The target is a Knr4/Smi1-like domain-containing protein. Its binding site spans a helix, strands and several loops, mixing aromatic side chains with acidic ones.

Target sequence: MVLIERVGEMRDIWDDGYSQSKKLTEEMVKDAEKKLGVKLPKSYIELCKMQNGGSLKYCDYPTPVPTNWADDHVNLPEIYGIGKEGILSSDYYIEEWELPKDIVLLCGEGHWWVAFDYRNTKDNPPVIYMDLEWGTDTLIFELAPDFETLVNGLFIYEDEK

Starting minibinder, 85 residues: HEGETEEERERRLRRKRLKVLWIQKIQQQAARLAAAGPDGRQTPKGRSLRKSLDQMIEFLRKLMDPEDADFDIDEFVRDAERQIQ

Predicted structure:
Amino acid sequence: MVLIERVGEMRDIWDDGYSQSKKLTEEMVKDAEKKLGVKLPKSYIELCKMQNGGSLKYCDYPTPVPTNWADDHVNLPEIYGIGKEGILSSDYYIEEWELPKDIVLLCGEGHWWVAFDYRNTKDNPPVIYMDLEWGTDTLIFELAPDFETLVNGLFIYEDEK
Amino acid sequence: HEGETEEERERRLRRKRLKVLWIQKIQQQAARLAAAGPDGRQTPKGRSLRKSLDQMIEFLRKLMDPEDADFDIDEFVRDAERQIQ
Repeated sequence: MVLIERVGEMRDIWDDGYSQSKKLTEEMVKDAEKKLGVKLPKSYIELCKMQNGGSLKYCDYPTPVPTNWADDHVNLPEIYGIGKEGILSSDYYIEEWELPKDIVLLCGEGHWWVAFDYRNTKDNPPVIYMDLEWGTDTLIFELAPDFETLVNGLFIYEDEK
Repeated sequence: HEGETEEERERRLRRKRLKVLWIQKIQQQAARLAAAGPDGRQTPKGRSLRKSLDQMIEFLRKLMDPEDADFDIDEFVRDAERQIQ
């Protein structure tokens, strides 16, 4: 059985627009992996080759539990790129907001965050959602088993008519 | 606030910081909706952005201290809605 890498088949989720990170090079990937101490998912690298971070066309993702956002989904307005304006800021935000260690932040603001969860692996991590302002406890749960699954599950939420 | 534990103080200050951040996010989202125009707001993406704005406002209301009279959230929301129309 041969695993097919879907490098040229990654869903194009980028909104037409502006990325805060420089165009991705192989050197930037190697530098980021060294600084973070992890192996970045191939699907994330390939998506960042198309555009190195930015706003998303499809901003919503289903959740198995209610959140401060909604009962059955959350909003992901962007994905951070590979660089100091993106995932390399993870250690700063982890310290600033007292987030769990051994994660790499993909997006968030203040109390809520989406991250690669490297706490139990160094390669192909699941994607988690966190909210620090969920009652008396921090809410943490898995959004997707890997990044490619996350990308393929992004959608646009529409209210019932 | 007198009588506060250190943990209570840290949570209170964090929530004040969050209020500032969410005011900014709401203003940005309203501007996106205004820029989309009437036709853009009726697309699936535009309706999603509208729902997102509503949820941001709801969360800001949850952050408000009932005893804090310095910020008129109802006027803030009215101004944001006016900008979109």

The binder meets this site with its first and third helices. Each round tests one or more binder swaps on the best design so far, called the current lead. All structures are computed, and every effect on binding reflects a prediction model's judgment of the interface rather than a measurement.

## Round 1

Q: What does lysine in place of Leu21, on the first helix, do?

A: It is predicted to diminish binding. Leu21 rests against the target's Trp97 and Glu109, while the variant cannot be placed reliably. The spot may prefer an uncharged side chain that packs well.

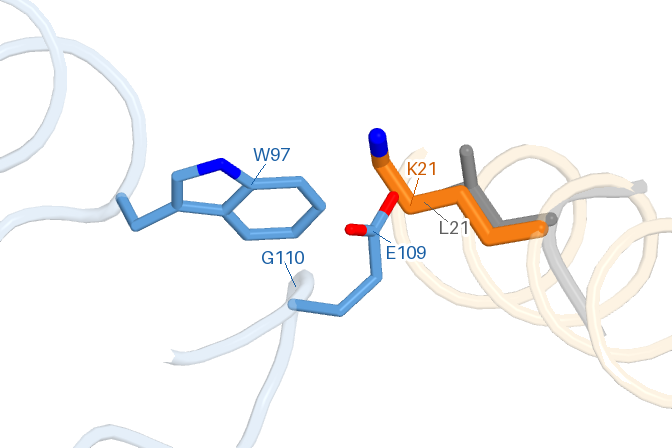
Lysine in place of Leu21, overlaid on the earlier pose by target Trp97 and Glu109, with the old side chain gray, the new one orange and target residues blue. These views use one predicted model apiece and draw its polar contacts as dashes; the text counts only contacts that most of the models share.

## Round 2

Q: How does glycine in place of Lys45, on the third helix, fare?

A: This swap is predicted to diminish binding, and the docking becomes uncertain. Lys45 hydrogen-bonds to the backbone of target Leu56 and Lys57. Glycine has no side chain to reach them and may also loosen the helix.

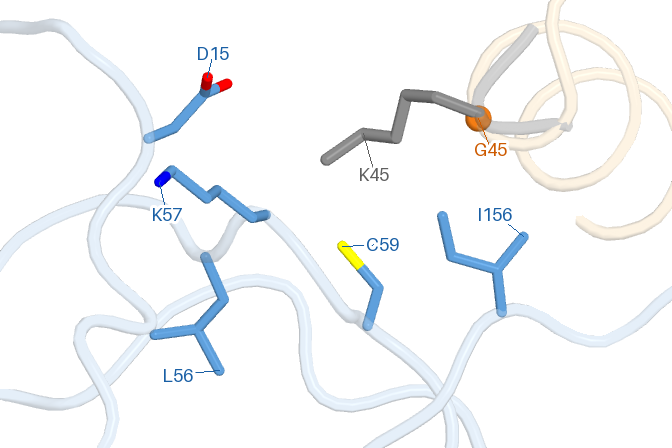
Glycine in place of Lys45, overlaid on the earlier pose by target Leu56 and Lys57.

## Round 3

Q: What follows from threonine in place of Leu18 (first helix) with glutamate in place of Lys51 (third helix)?

A: Together they are predicted to diminish binding greatly, leaving no dependable pose. Leu18 touches target Trp97, Gly110, His111 and Glu133, while Lys51 meets target Tyr157 and forms a salt bridge with Asp159. Lost packing or charge repulsion could be responsible.

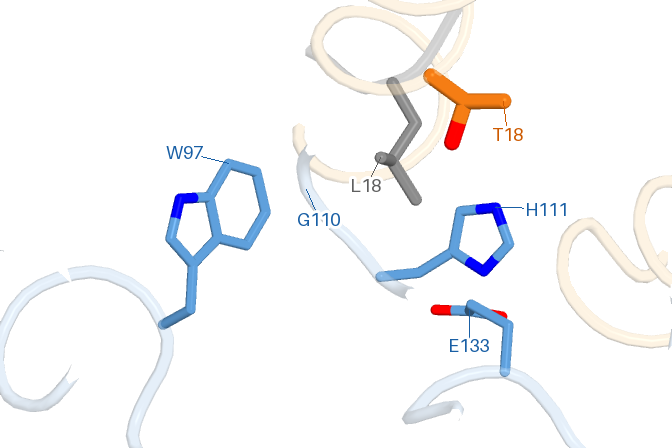
Threonine in place of Leu18, overlaid on the earlier pose by target Trp97 and His111.

## Round 4

Q: What about leucine in place of Met56, on the third helix?

A: Binding is predicted to diminish sharply. Met56 lies against target Trp69, and the variant has no clear placement. Branched leucine may fit that ring less easily than flexible methionine.

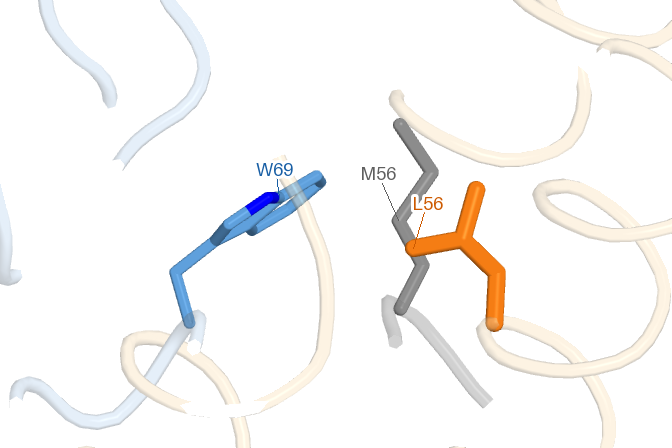
Leucine in place of Met56, overlaid on the earlier pose by target Trp69.

## Round 5

Q: How does alanine in place of Lys25 (first helix) combine with glutamate in place of Lys51?

A: The pair is predicted to diminish binding greatly, and no reliable complex emerges. Lys25 contacts target Glu109, and Lys51 pairs with target Asp159. Making the binder more negative probably suits this acidic surface poorly, though neither swap is isolated.

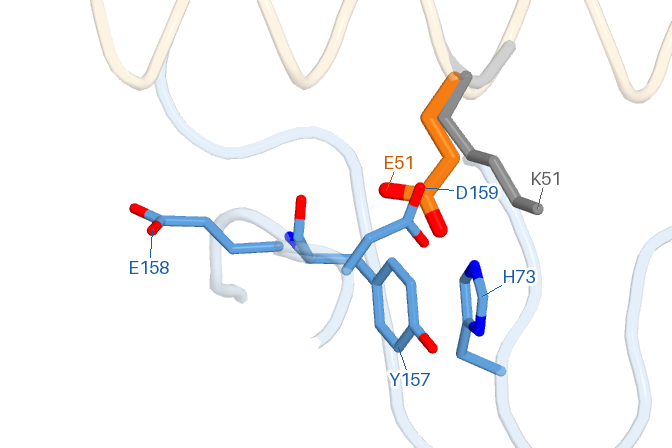
Glutamate in place of Lys51, overlaid on the earlier pose by target Tyr157 and Asp159.

## Round 6

Q: What is the effect of isoleucine in place of Gln55, on the third helix?

A: It is predicted to diminish binding severely, so the starting design remains the current lead. Gln55 leans on target Trp69, whereas the variant's position is unresolved. Isoleucine's bulk near the backbone and lack of a polar tip may both count against it.

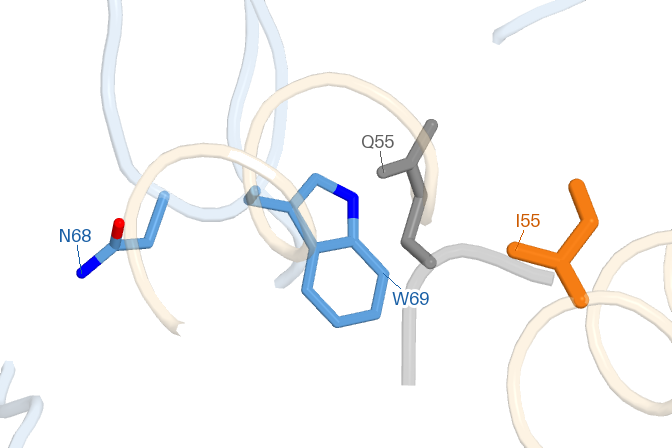
Isoleucine in place of Gln55, overlaid on the earlier pose by target Asn68 and Trp69.

## Round 7

Q: What happens with arginine in place of Leu18?

A: The swap is predicted to boost binding greatly and enters the current lead. Leucine sits among target Trp97, Gly110, His111 and Glu133. Arginine keeps the Trp97 contact, hydrogen-bonds to the backbone of target Glu96 and forms a salt bridge with Glu98. A long, positive side chain seems to suit an aromatic ring flanked by acids.

The binder also shifts, rearranging other contacts. Its Trp22 now reaches target Trp97, and its Glu10 escapes the like charge of target Glu98, although its Arg11 loses a salt bridge to target Glu133.

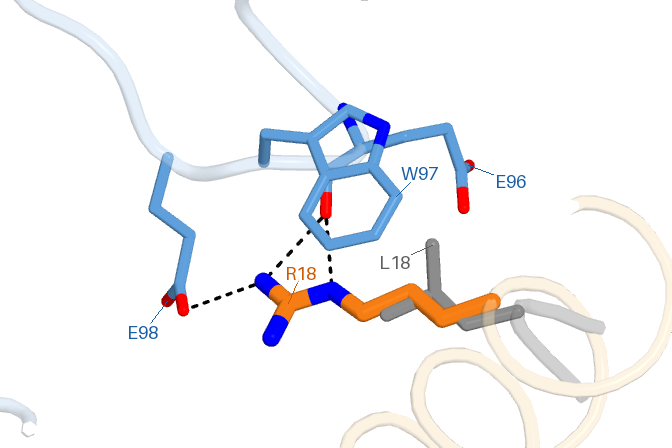
Arginine in place of Leu18 by target Glu96, Trp97 and Glu98, with the old binder overlaid on the new pose.

## Round 8

Q: How does serine in place of Lys51 compare?

A: Binding is predicted to diminish steeply. In the shifted pose, Lys51 lies along target Trp69 and hydrogen-bonds to its backbone. The variant cannot be docked with confidence, perhaps because serine is too short to cover the ring.

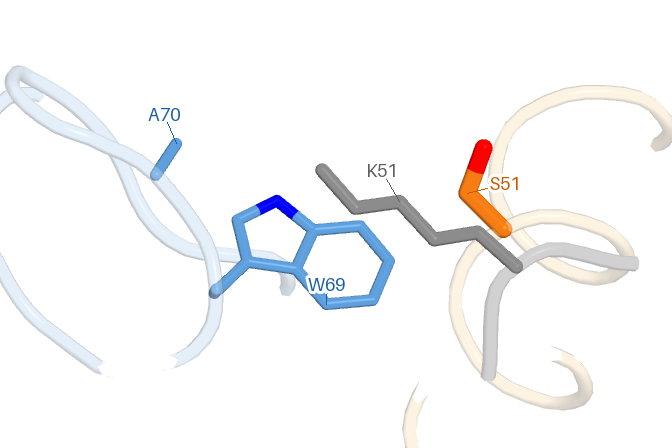
Serine in place of Lys51, near target Trp69 and Ala70.

## Round 9

Q: What does isoleucine in place of Arg17, on the first helix, do?

A: It is predicted to diminish binding greatly. Arg17 forms a salt bridge with target Glu96, which isoleucine only grazes. Losing a polar partner for that acid apparently outweighs new packing elsewhere, such as binder Phe59 against target Trp97.

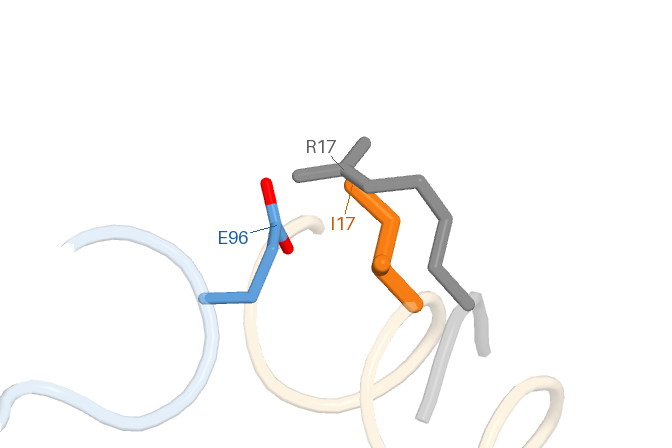
Isoleucine in place of Arg17, near target Glu96.

## Round 10

Q: What about histidine in place of Phe59, on the third helix?

A: Predicted binding is about the same, and Phe59 stays. Phenylalanine contacts target His111, Glu133 and Trp134. Histidine gives up Trp134 but adds a hydrogen bond to His111, plausibly an even trade.

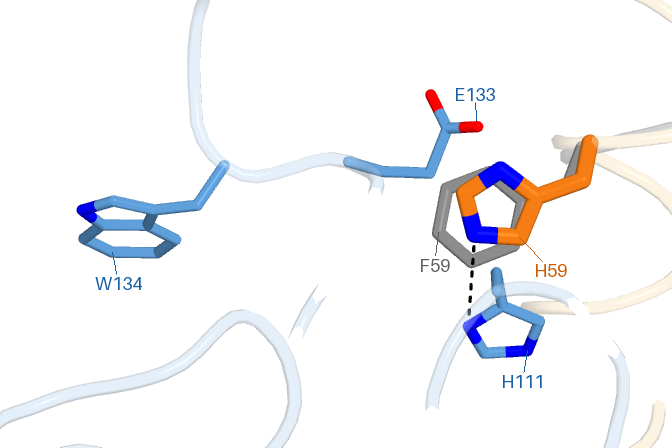
Histidine in place of Phe59, near target His111, Glu133 and Trp134.

## Round 11

Q: How does lysine in place of Ser48, on the third helix, fare?

A: Binding is predicted to hold steady, so the swap is not kept. Ser48 touches target Trp69 and hydrogen-bonds to Asn75. Lysine packs against both, forms a salt bridge with target Asp60 and hydrogen-bonds to the Tyr157 backbone. These gains may be offset as binder Pro44 and Lys45 lose touch with target Ile156 and Cys59, respectively.

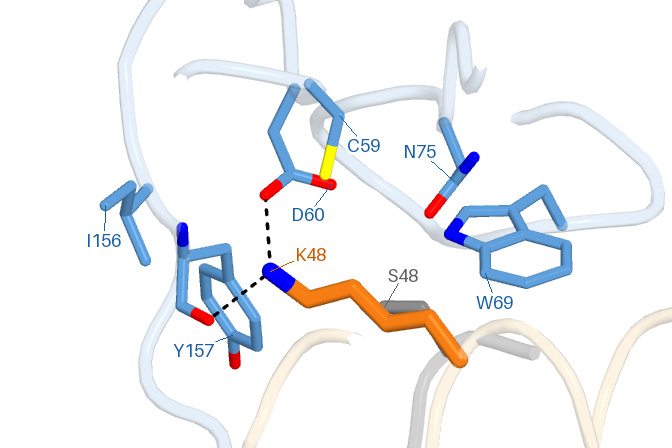
Lysine in place of Ser48, near target Asp60, Trp69, Asn75 and Tyr157.

## Round 12

Q: What follows from asparagine in place of Arg17 with tyrosine in place of Trp22, both on the first helix?

A: The pair is predicted to boost binding, and both swaps join the current lead. Asn17 replaces the salt bridge to target Glu96 with a hydrogen bond. Where Trp22 packs against target Trp97 and His111, Tyr22 keeps Trp97 and hydrogen-bonds to the backbone and side chain of His111. Binder Leu21 also gains contact with target Tyr93 and Trp113. The smaller residues may let the helix settle better, but neither can take sole credit.

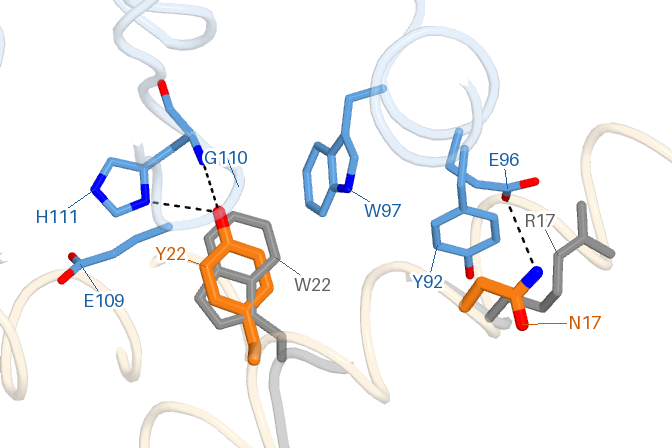
Tyrosine in place of Trp22 and asparagine in place of Arg17, near target Glu96, Trp97 and His111.

## Round 13

Q: How does leucine in place of Arg18 combine with valine in place of Ile57 (third helix)?

A: They are predicted to diminish binding greatly. Leucine touches target Trp97 and Trp134 but lacks arginine's bonds to Glu96 and Glu98, and binder Leu21 leaves target Tyr93 and Trp113. Neither residue at position 57 contacts the target consistently, so losing arginine is the likelier cause.

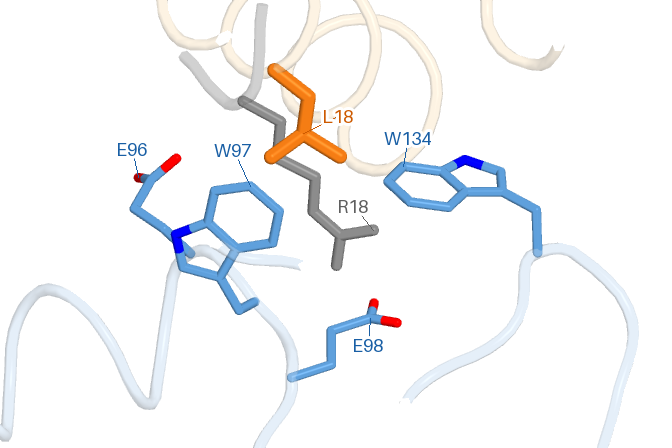
Leucine in place of Arg18, near target Glu96, Trp97, Glu98 and Trp134.

## Round 14

Q: What is the effect of lysine in place of Arg18?

A: Little change in binding is predicted, and Arg18 stays. Lysine still lies against target Trp97, without arginine's bonds to Glu96 and Glu98, while binder Gln55 gains a hydrogen bond to target His111. Length and positive charge may matter more here than any particular bond.

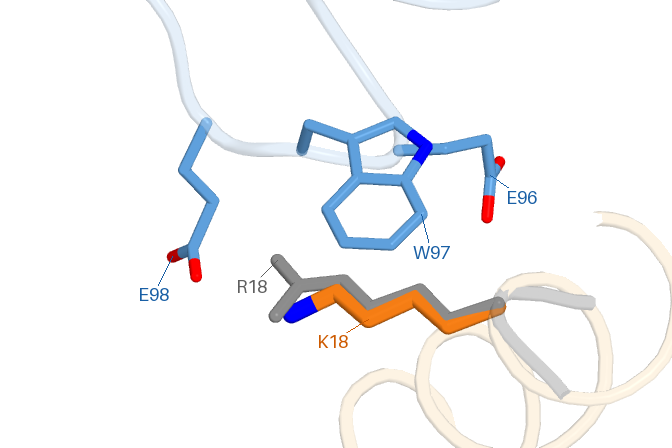
Lysine in place of Arg18, near target Glu96, Trp97 and Glu98.

## Round 15

Q: What happens with leucine in place of Arg18 and alanine in place of Leu33, both on the first helix?

A: Binding is predicted to diminish sharply. Leu18 offers only packing, against target Glu96, Trp97 and Trp134, and binder Leu21 loses target Tyr93, Trp97 and Trp113. Position 33 has no lasting target contact before or after. The missing charge is again the likely cause, though an effect of alanine on the fold cannot be excluded.

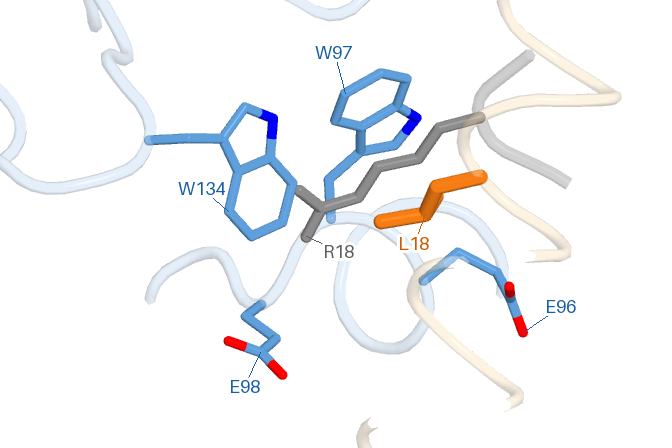
Leucine in place of Arg18, beside target Glu96, Trp97, Glu98 and Trp134.

## Round 16

Q: How does leucine in place of Lys51 compare?

A: It is predicted to leave binding essentially unchanged, and Lys51 is retained. Leucine loses the backbone hydrogen bond to target Trp69 but still packs against that residue. Set beside serine's result, this suggests that hydrocarbon bulk is what the position needs.

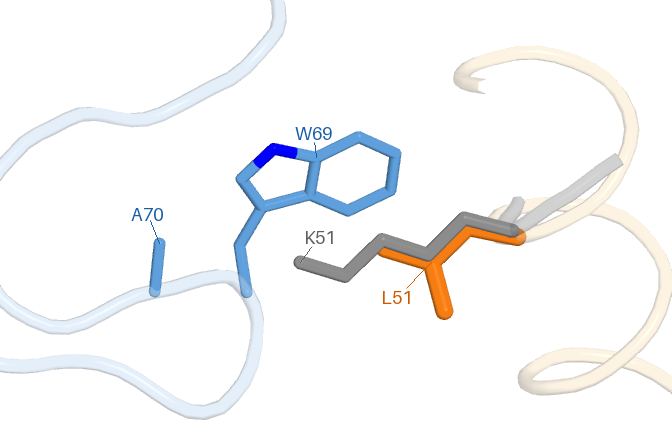
Leucine in place of Lys51, near target Trp69 and Ala70.

## Round 17

Q: What does tyrosine in place of Leu21 do?

A: This swap is predicted to boost binding and is carried forward. Tyrosine keeps leucine's contacts with target Tyr93, Trp97 and Trp113, extends to Glu109 and Gly110, and hydrogen-bonds to the Gly108 backbone. The ring probably fills this aromatic pocket more fully. That seems to outweigh binder Tyr22 losing its bond to the target's His111 side chain and binder Lys25 losing a salt bridge to target Glu78.

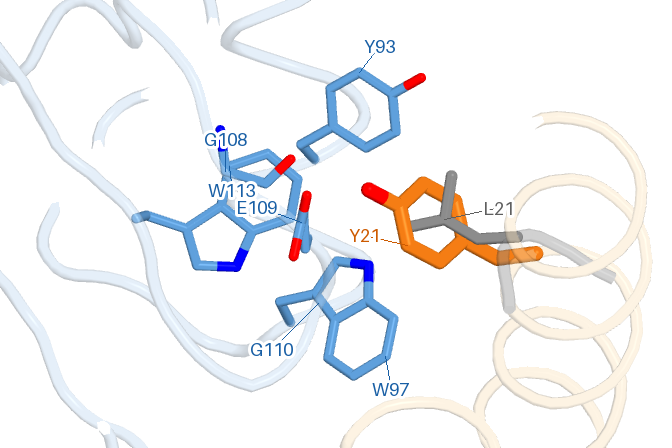
Tyrosine in place of Leu21, near target Tyr93, Trp97, Gly108 and Trp113.

## Round 18

Q: What about phenylalanine in place of Tyr21?

A: Predicted binding stays about level, so Tyr21 remains. Phenylalanine packs against the same target residues but cannot hydrogen-bond to Gly108. The ring, more than the hydroxyl, therefore appears to supply the advantage over leucine.

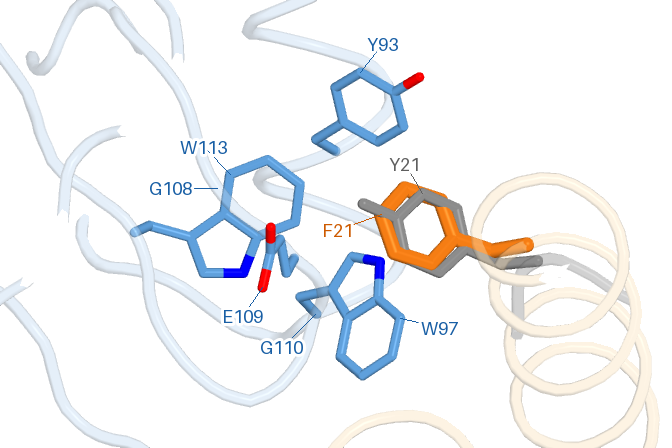
Phenylalanine in place of Tyr21, near target Tyr93, Trp97, Gly108 and Trp113.

## What the predictions favor

The best design overall comes from round 17. It carries asparagine in place of Arg17, arginine in place of Leu18, tyrosine in place of Leu21 and tyrosine in place of Trp22. Together these are predicted to boost binding greatly over the start, with a confidently modelled interface.

Final sequence: HEGETEEERERRLRRKNRKVYYIQKIQQQAARLAAAGPDGRQTPKGRSLRKSLDQMIEFLRKLMDPEDADFDIDEFVRDAERQIQ

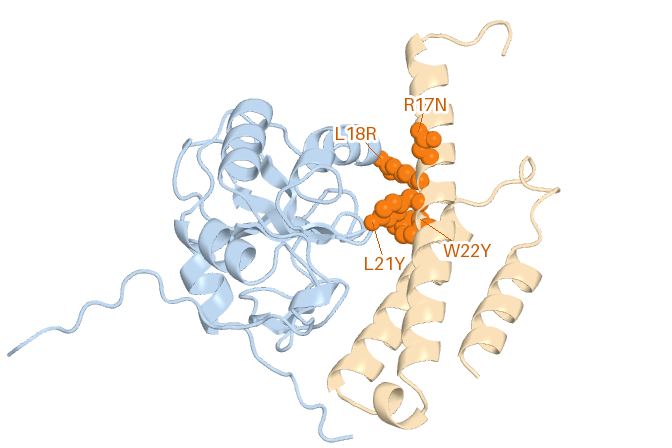
The whole final complex, with the target pale blue, the binder pale orange and side chains that differ from the start as orange spheres.

On the binder's first helix, the predictions favor a long, positive residue at 18, either arginine or lysine, beside target Trp97 and its acidic neighbors. They favor tyrosine or phenylalanine at 21, among target Tyr93, Trp97 and Trp113. Position 17 suits a polar partner for target Glu96, and asparagine there does well together with tyrosine at 22.

On the third helix, they favor covering target Trp69 with lysine or leucine at 51, while 59 accepts phenylalanine or histidine and 48 accepts serine or lysine. Binder Lys45, Gln55 and Met56, each varied only in the starting design, appear worth keeping.

The predictions argue against leucine at 18, lysine at 21, isoleucine at 17 or 55, glycine at 45, serine at 51 and leucine at 56. Glutamate at 51 also looks unsuited to this acidic surface, though it appears only alongside other swaps.